The target was a winged helix DNA-binding protein from Alphaproteobacteria.

Target sequence: MDETTSRPKRALVPDTKAALEDIRQTLSQLVGYHLRRASVYDMNGAVAALEAVDARPITMSVLVSIVEQPGRTSADICRILAIKRANIVGLLQALESRGLFTRRDDPADQRLQRLYPTPEGIEAARHWLSLVQAHEDRILARLSAGERAELRRLLALVWADERTEDG

Starting minibinder: GQREIMERMVRIAQELLALGVEDDDELDERRSELVIEAEAAVAEFTKGPLTAAEREFKRAFAKFREAQHLGSEESMAEILEELEALL

Predicted complex (target, then binder):
């Protein structure tokens, strides 16, 4: 066999078996691979944690946003939580039908409505957060407090600095 | 009854998936109508106690709606198959 005919500078078409092995090993080294798997794991648990109170992670986030700063508009909530405009109306109707917040016209602009939590809404937000926190404590049980804080910080750097957020 | 509401919920999910997740003002108008209908269907579905099978269906629908809010067409499609199998 003539190794000199191998023209090593022609290695533009790798051996298929070796290329397949490289691809398999590389997948688990991608941060995105782990983000996707962790996200599914977390979402399924959070949905299950909130089922008993007939809530979802996104409806909880909306309610908490109203409680954190009474007087937010639906546009504010969409911007803060990156919720599509198409989805916010139904989410708010669901929360409002349960008596968890009220609307008031803005005195300076009658077309603008500001959202205020009710006492029931404040209690619900606290309770729903506690259910999700218990779920998070379980799935992150193998992480120290320092590792959890660092994970939170690093993940926020990935999405919060994309300049897709207002501000 | 309950089966008719479940069929309506599946039709809503099918249409939401078919519209995709791309931002578009005209599609967003239709998406908003469908999301409102989804909330109404869930409210009607849960007026009374649910059987174990109905509770499983409701949970799957909740997962679909979360995937739709996150813009994950792949997850929406997988969960829609689950919903259709539970129907």
């Amino acid at each position: 066999m003539d190794e000199t005919t191998s023209r090593p500078k022609r290695a533009l078409v790798p051996d298929t078996k070796a290329a397949l092995e490289d691809i398999r090993q590389t997948l688990s080294q991608l941060v995105g691979y782990h983000l996707r798997r962790a996200s599914v794991y977390d979402m399924n648990g959070a949905v299950a944690a909130l089922e008993a109170v007939d809530a979802r992670p996104i409806t909880m986030s909306v309610l908490v946003s109203i409680v954190e700063q009474p007087g937010r508009t639906s546009a504010d909530i969409c911007r803060i939580l990156a919720i599509k405009r198409a989805n916010i109306v139904g989410l708010l109707q669901a929360l409002e039908s349960r008596g968890l917040f009220t609307r008031r016209d803005d005195p300076a602009d009658q077309r603008l409505q500001r959202l205020y939590p009710t006492p029931e809404g404040i209690e619900a937000a606290r309770h729903w957060l506690s259910l999700v926190q218990a779920h998070e404590d379980r799935i992150l049980a193998r992480l120290s407090a320092g590792e959890r804080a660092e994970l939170r910080r690093l993940l926020a750097l990935v999405w919060a600095d994309e300049r897709t957020e207002d501000g | 009854g309950q089966r008719e509401i479940m069929e309506r919920m599946v039709r809503i999910a099918q249409e939401l998936l078919a519209l995709g997740v791309e931002d578009d003002d005209e599609l967003d108008e239709r998406r908003s109508e469908l999301v409102i209908e989804a909330e109404a269907a869930v409210a009607e579905f849960t007026k009374g106690p649910l059987t174990a099978a109905e509770r499983e269906f409701k949970r799957a629908f909740a997962k679909f709606r979360e995937a739709q809010h996150l813009g994950s067409e792949e997850s929406m499609a997988e969960i829609l198959e689950e919903l259709e199998a539970l129907l």

All structures and binding effects here are computed estimates, and none was measured.

## Variant 1: Val21Ile and Glu66Ala

Val21Ile with Glu66Ala was predicted to be detrimental to binding. The binder's Val21 had only grazed target Lys84, whereas Glu66 had formed a salt bridge with target Arg56, packed against Pro57 and Ile58, and hydrogen-bonded to the Ile58 backbone. The variant could not be placed reliably. Losing the carboxylate seemed the likelier cause, though the substitutions were not separated.

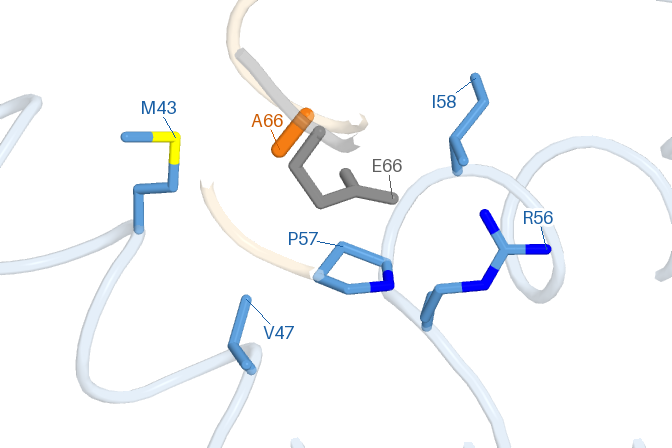
Glu66Ala near target Arg56, Pro57 and Ile58, with the old side chain gray, the new one orange and target residues blue. Only one of the repeated predictions is pictured each time, with dashes for its possible hydrogen bonds; the text follows the consensus of the predictions, so the two can differ.

## Variant 2: Ile36Arg

The Ile36Arg variant's predicted affinity sank below that of the current lead, still the starting design. Ile36 had rested against target Val89. No dependable pose emerged, but a charged side chain plausibly suited that hydrophobic spot poorly.

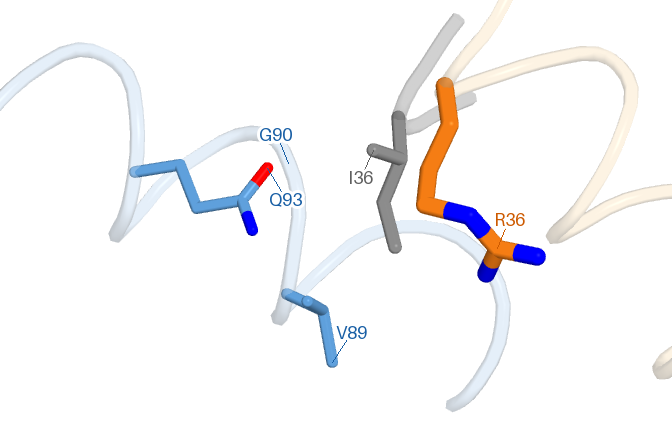
Ile36Arg beside target Val89, Gly90 and Gln93.

## Variant 3: Ile36Met and Glu66Ser

For Ile36Met with Glu66Ser, the computed result was a large loss of binding, and the pose was uncertain. Methionine is greasy but more flexible than the isoleucine that met target Val89, and serine lacks the reach and charge to pair with target Arg56. Either could have been responsible.

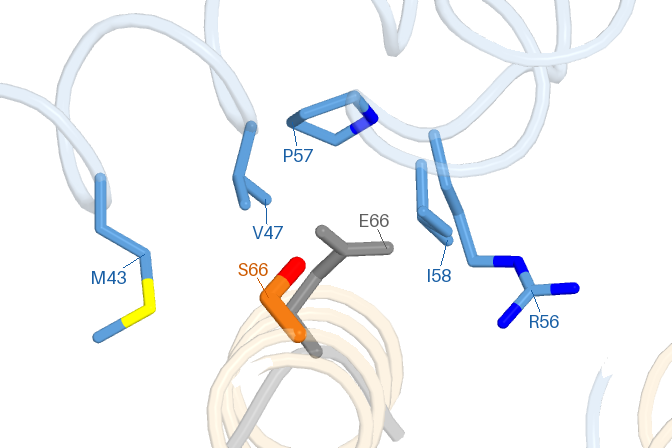
Glu66Ser near target Arg56, Pro57 and Ile58.

## Variant 4: Arg55Asp

Arg55Asp made the binder less sticky toward the target in the prediction. Arg55, in the binder's third helix, had only brushed target Glu51. The variant had no trustworthy pose, so repulsion between the two acids was only a guess.

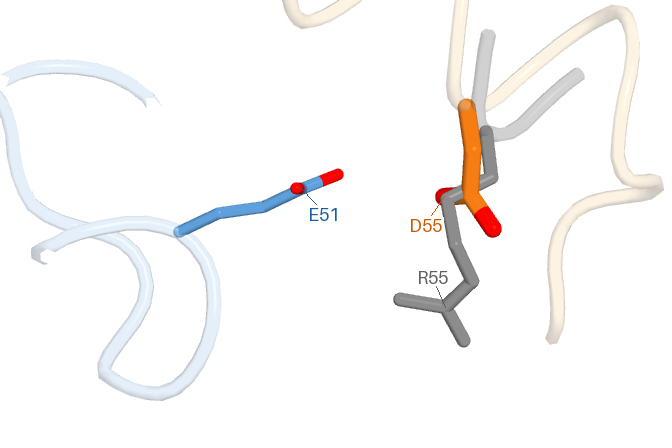
Arg55Asp and target Glu51.

## Variant 5: Ala62Glu and Gln68His

Taking on Ala62Glu and Gln68His was expected to cost the binder affinity. Ala62 had packed against target Arg56, and Gln68 had hydrogen-bonded to target Asn87. Glutamate might have crowded the first contact, or histidine missed the second, but the model gave no clear placement to tell which.

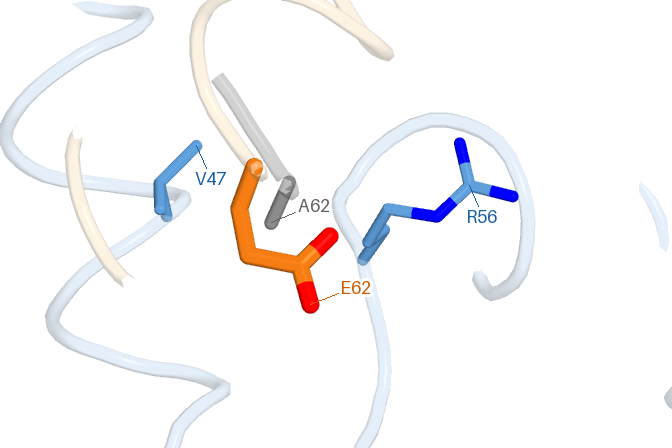
Ala62Glu near target Val47 and Arg56.

## Variant 6: Ser75Leu

With Ser75Leu, predicted affinity was gained. Ser75, in the binder's fourth helix, had made no consistent contact. Leucine reached target Val40 and Met43, and the binder's Glu66 now touched Met43 as well. Covering this nonpolar patch probably explained the gain, and the variant became the current lead.

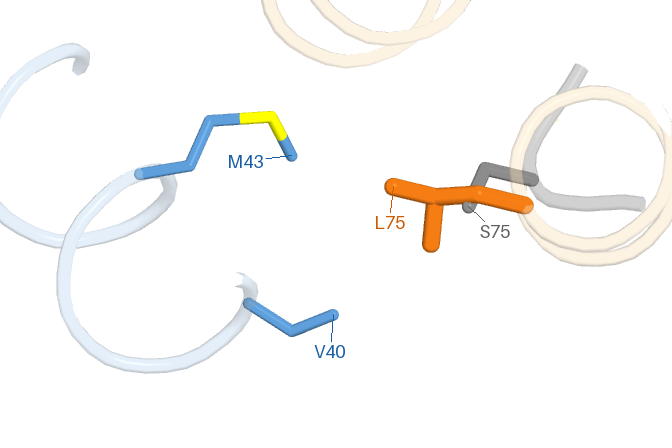
Ser75Leu beside target Val40 and Met43.

## Variant 7: Ser72Asp

Ser72Asp was predicted to be beneficial. This binder loop position had lacked a stable partner, and aspartate formed a salt bridge with target Arg36. The binder's Lys63 also settled against target Met43. The new charge pair was the likely reason, and Asp72 joined Leu75 in the current lead.

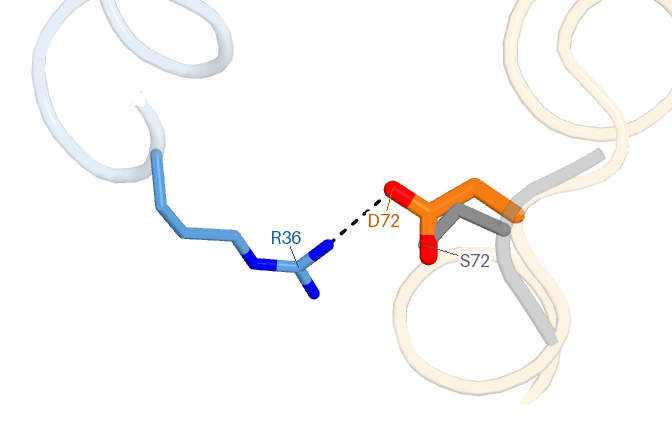
Ser72Asp and target Arg36.

## Variant 8: Ala62Leu

The Ala62Leu variant's modelled affinity fell far below the current lead's. Alanine had sat against target Arg56, while leucine yielded no credible complex. Together with the earlier Ala62Glu pairing, this suggested little room for a larger side chain, whether charged or greasy.

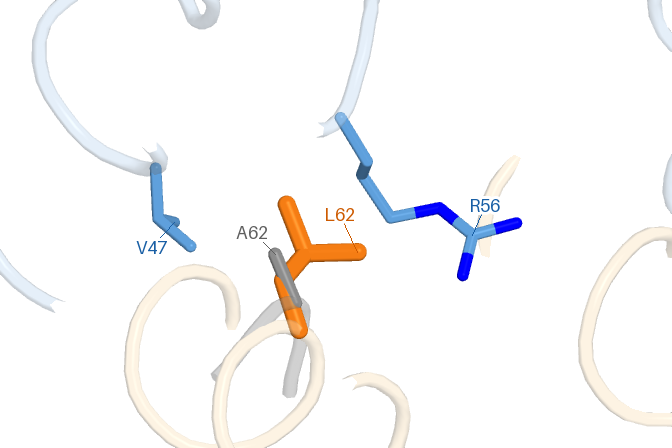
Ala62Leu near target Val47 and Arg56.

## Variant 9: Glu74Asp

For Glu74Asp, the computed result was rough parity with the current lead. Both acids, at this position in the fourth helix, only skimmed target Arg36, so shortening the side chain apparently mattered little. Glu74 was retained.

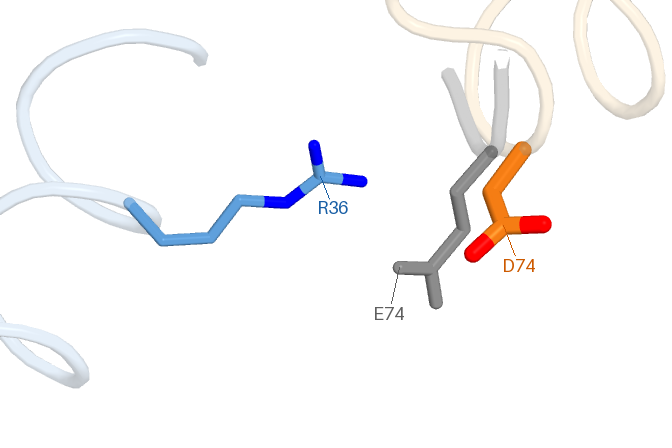
Glu74Asp and target Arg36.

## Variant 10: Glu39Asp

Glu39Asp left the binder less sticky in the model. Glu39, in the second helix, had formed a salt bridge with target Arg56 and packed on Gly90 and Ala94. Aspartate kept only a faint contact with Gly90, and the binder's Val35 lost its packing on target Asn87. The charge was unchanged, so reach appeared to be what counted.

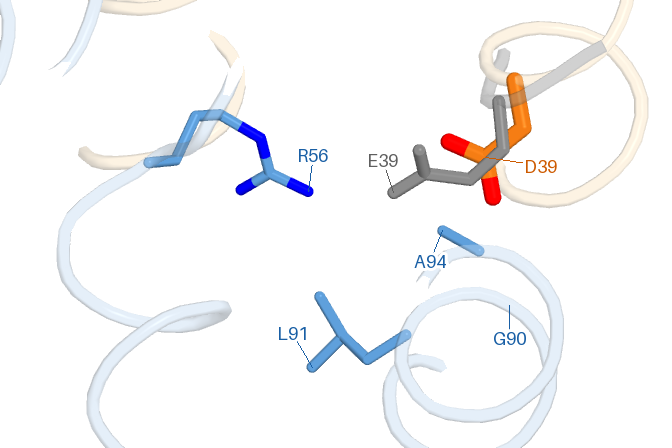
Glu39Asp among target Arg56, Gly90, Leu91 and Ala94.

## Variant 11: His69Tyr and Leu70Ile

Adopting His69Tyr and Leu70Ile brought a predicted loss of binding. Tyrosine kept histidine's packing on target Ile58, added Ile83 and hydrogen-bonded to the backbone of target Leu81. Binder position 70 had no lasting contact either way, and the binder's Lys63 came away from target Met43. These contacts did not readily explain the loss.

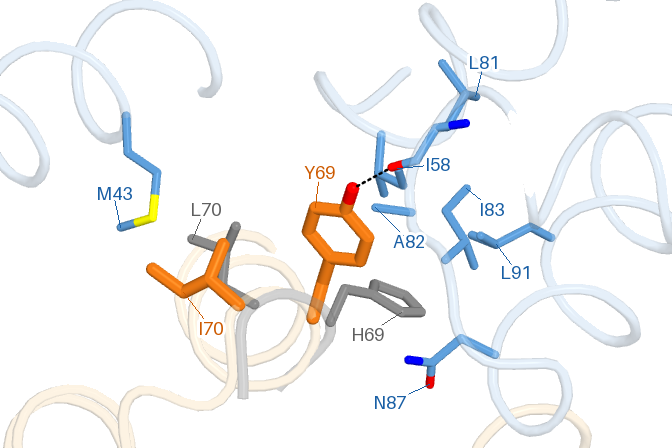
His69Tyr and Leu70Ile, with target residues including Ile58, Leu81 and Ile83.

## Variant 12: Arg55Glu

As a result of Arg55Glu, predicted affinity was lost. Where arginine had made a glancing contact with target Glu51, glutamate put a negative charge close to that acid. Both acidic replacements at binder position 55 had now fared worse, which pointed to electrostatic repulsion.

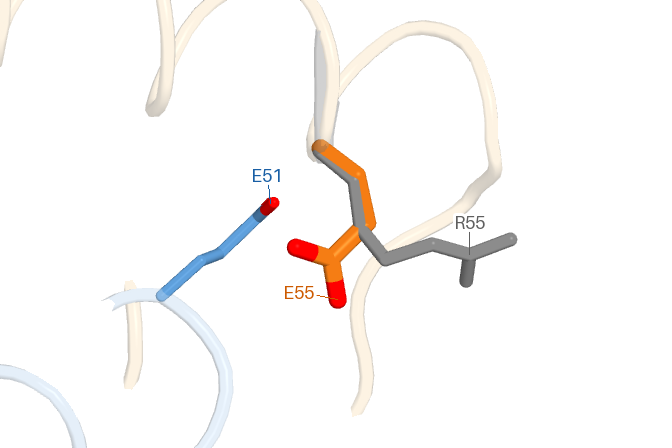
Arg55Glu and target Glu51.

## Variant 13: Ser32Glu and Arg65Gln

Ser32Glu with Arg65Gln was predicted to be strongly beneficial. In the second helix, Glu32 extended serine's packing on target Ala86 to Val89. In the third, Arg65 had pressed a positive charge against target Arg56, whereas Gln65 kept the packing and made a hydrogen bond to it. Relieved repulsion and wider packing could both have helped, and neither substitution was tested alone. Both entered the current lead.

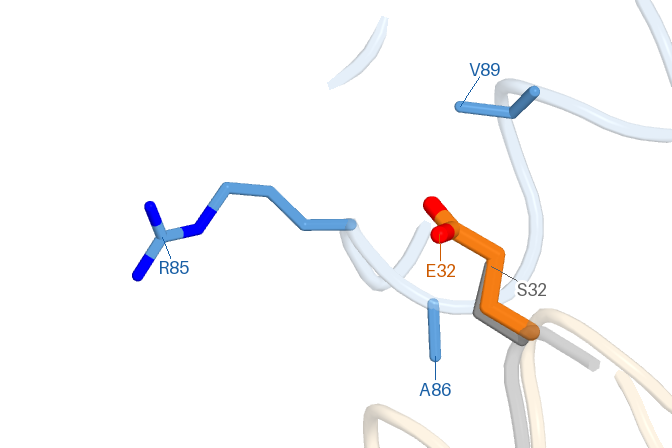
Ser32Glu beside target Arg85, Ala86 and Val89.

## Variant 14: Glu32Phe

The Glu32Phe variant's expected affinity dropped far below the current lead's. Phenylalanine packed on target Ala86 and Val89, as glutamate had. Elsewhere, the binder's Leu75 regained contact with target Val40, and its Glu39 lost target Ala94. Such small shifts hardly explained so large a drop. Perhaps the ring was too bulky, or the site preferred a polar tip.

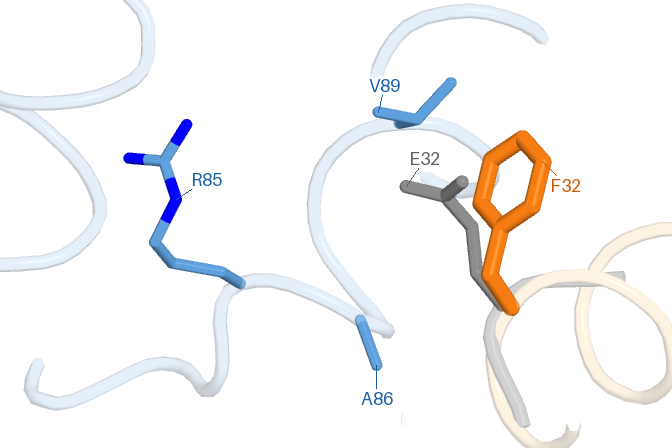
Glu32Phe beside target Arg85, Ala86 and Val89.

## Variant 15: Val21Trp

For Val21Trp, computed binding was about level with the current lead. Tryptophan turned this loop's marginal contact with target Lys84 into real packing, and the binder's Asp23 formed a salt bridge with the same lysine. Contacts with a flexible lysine at the rim may have been worth little. Val21 stayed.

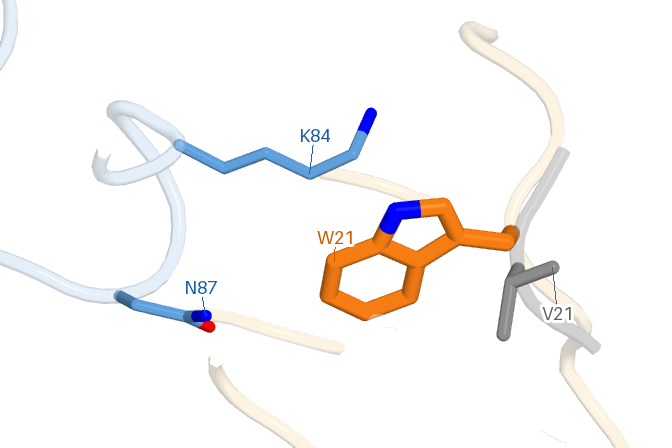
Val21Trp near target Lys84 and Asn87.

## Variant 16: Glu66Gln and Leu75Phe

Glu66Gln with Leu75Phe made the binder much less sticky in the prediction. Gln66 kept the packing on target Met43, Pro57 and Ile58 and the hydrogen bond to the Ile58 backbone, but lost the Arg56 salt bridge. Phe75 touched target Val40 and Met43, where leucine had by then touched only Met43. The missing charge fitted all the losses involving position 66, although each included a second substitution, and the ring's bulk could also have hurt.

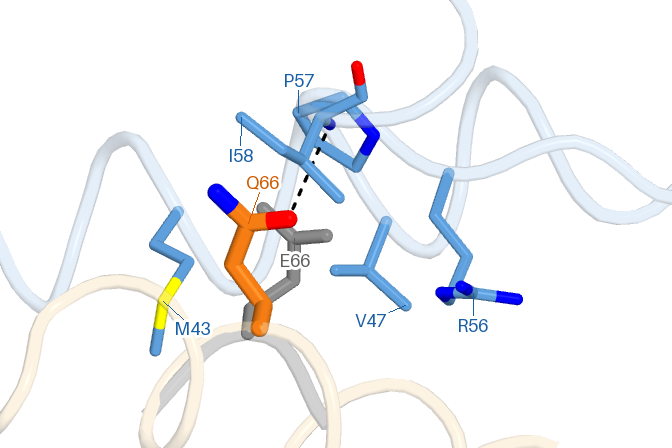
Glu66Gln among target Met43, Arg56, Pro57 and Ile58.

## Variant 17: Lys63Arg and Gln68Asn

With Lys63Arg and Gln68Asn, the binder was expected to lose affinity. Lys63 now lay against target Val47, and arginine added Met43 and Asn44. The shorter Asn68, however, gave up glutamine's hydrogen bond to target Asn87 and scarcely reached it. That loss may have outweighed the extra packing, though the two effects were not isolated.

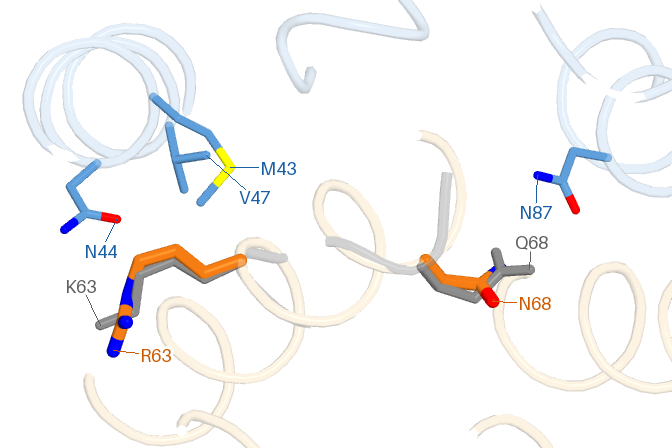
Lys63Arg and Gln68Asn with target Met43, Asn44, Val47 and Asn87.

## The final design and the target's preferences

The best design overall was variant 13, carrying Ser32Glu, Arg65Gln, Ser72Asp and Ser75Leu. It was predicted to bind far better than the starting design, with a confidently modelled interface.

Final sequence: GQREIMERMVRIAQELLALGVEDDDELDERREELVIEAEAAVAEFTKGPLTAAEREFKRAFAKFQEAQHLGDEELMAEILEELEALL

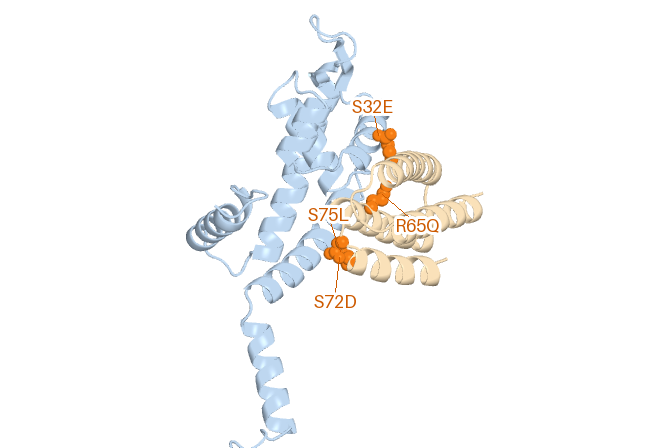
The final complex, with the target pale blue, the binder pale orange and side chains that differ from the start as orange spheres.

The predictions favored an interface built around target Arg56. The binder met it with long acids at 39 and 66, a neutral hydrogen-bonding glutamine at 65 and a small alanine at 62. Glu66 also bonded to the backbone of target Ile58, against which the binder's His69 packed. Target Arg36 paired with the binder's Asp72 and, in the final model, Glu74, while the acidic target residues Glu51 and Asp54 paired with binder Arg59 and Lys58.

Nonpolar surfaces were best served by moderately sized side chains: binder Leu75 on target Met43, binder Ile36 on target Val89, and the stem of binder Glu32 across target Ala86 and Val89. Glutamine at binder position 68 had the length to hydrogen-bond to target Asn87.

The predictions disfavored acids at binder position 55, bulk at 62, phenylalanine at 32, arginine at 36 and a shorter acid at 39. On the weaker evidence of paired substitutions, they also argued against removing the charge at 66, shortening 68 or keeping a positive charge at 65. Extra contacts alone did not reliably improve predicted binding.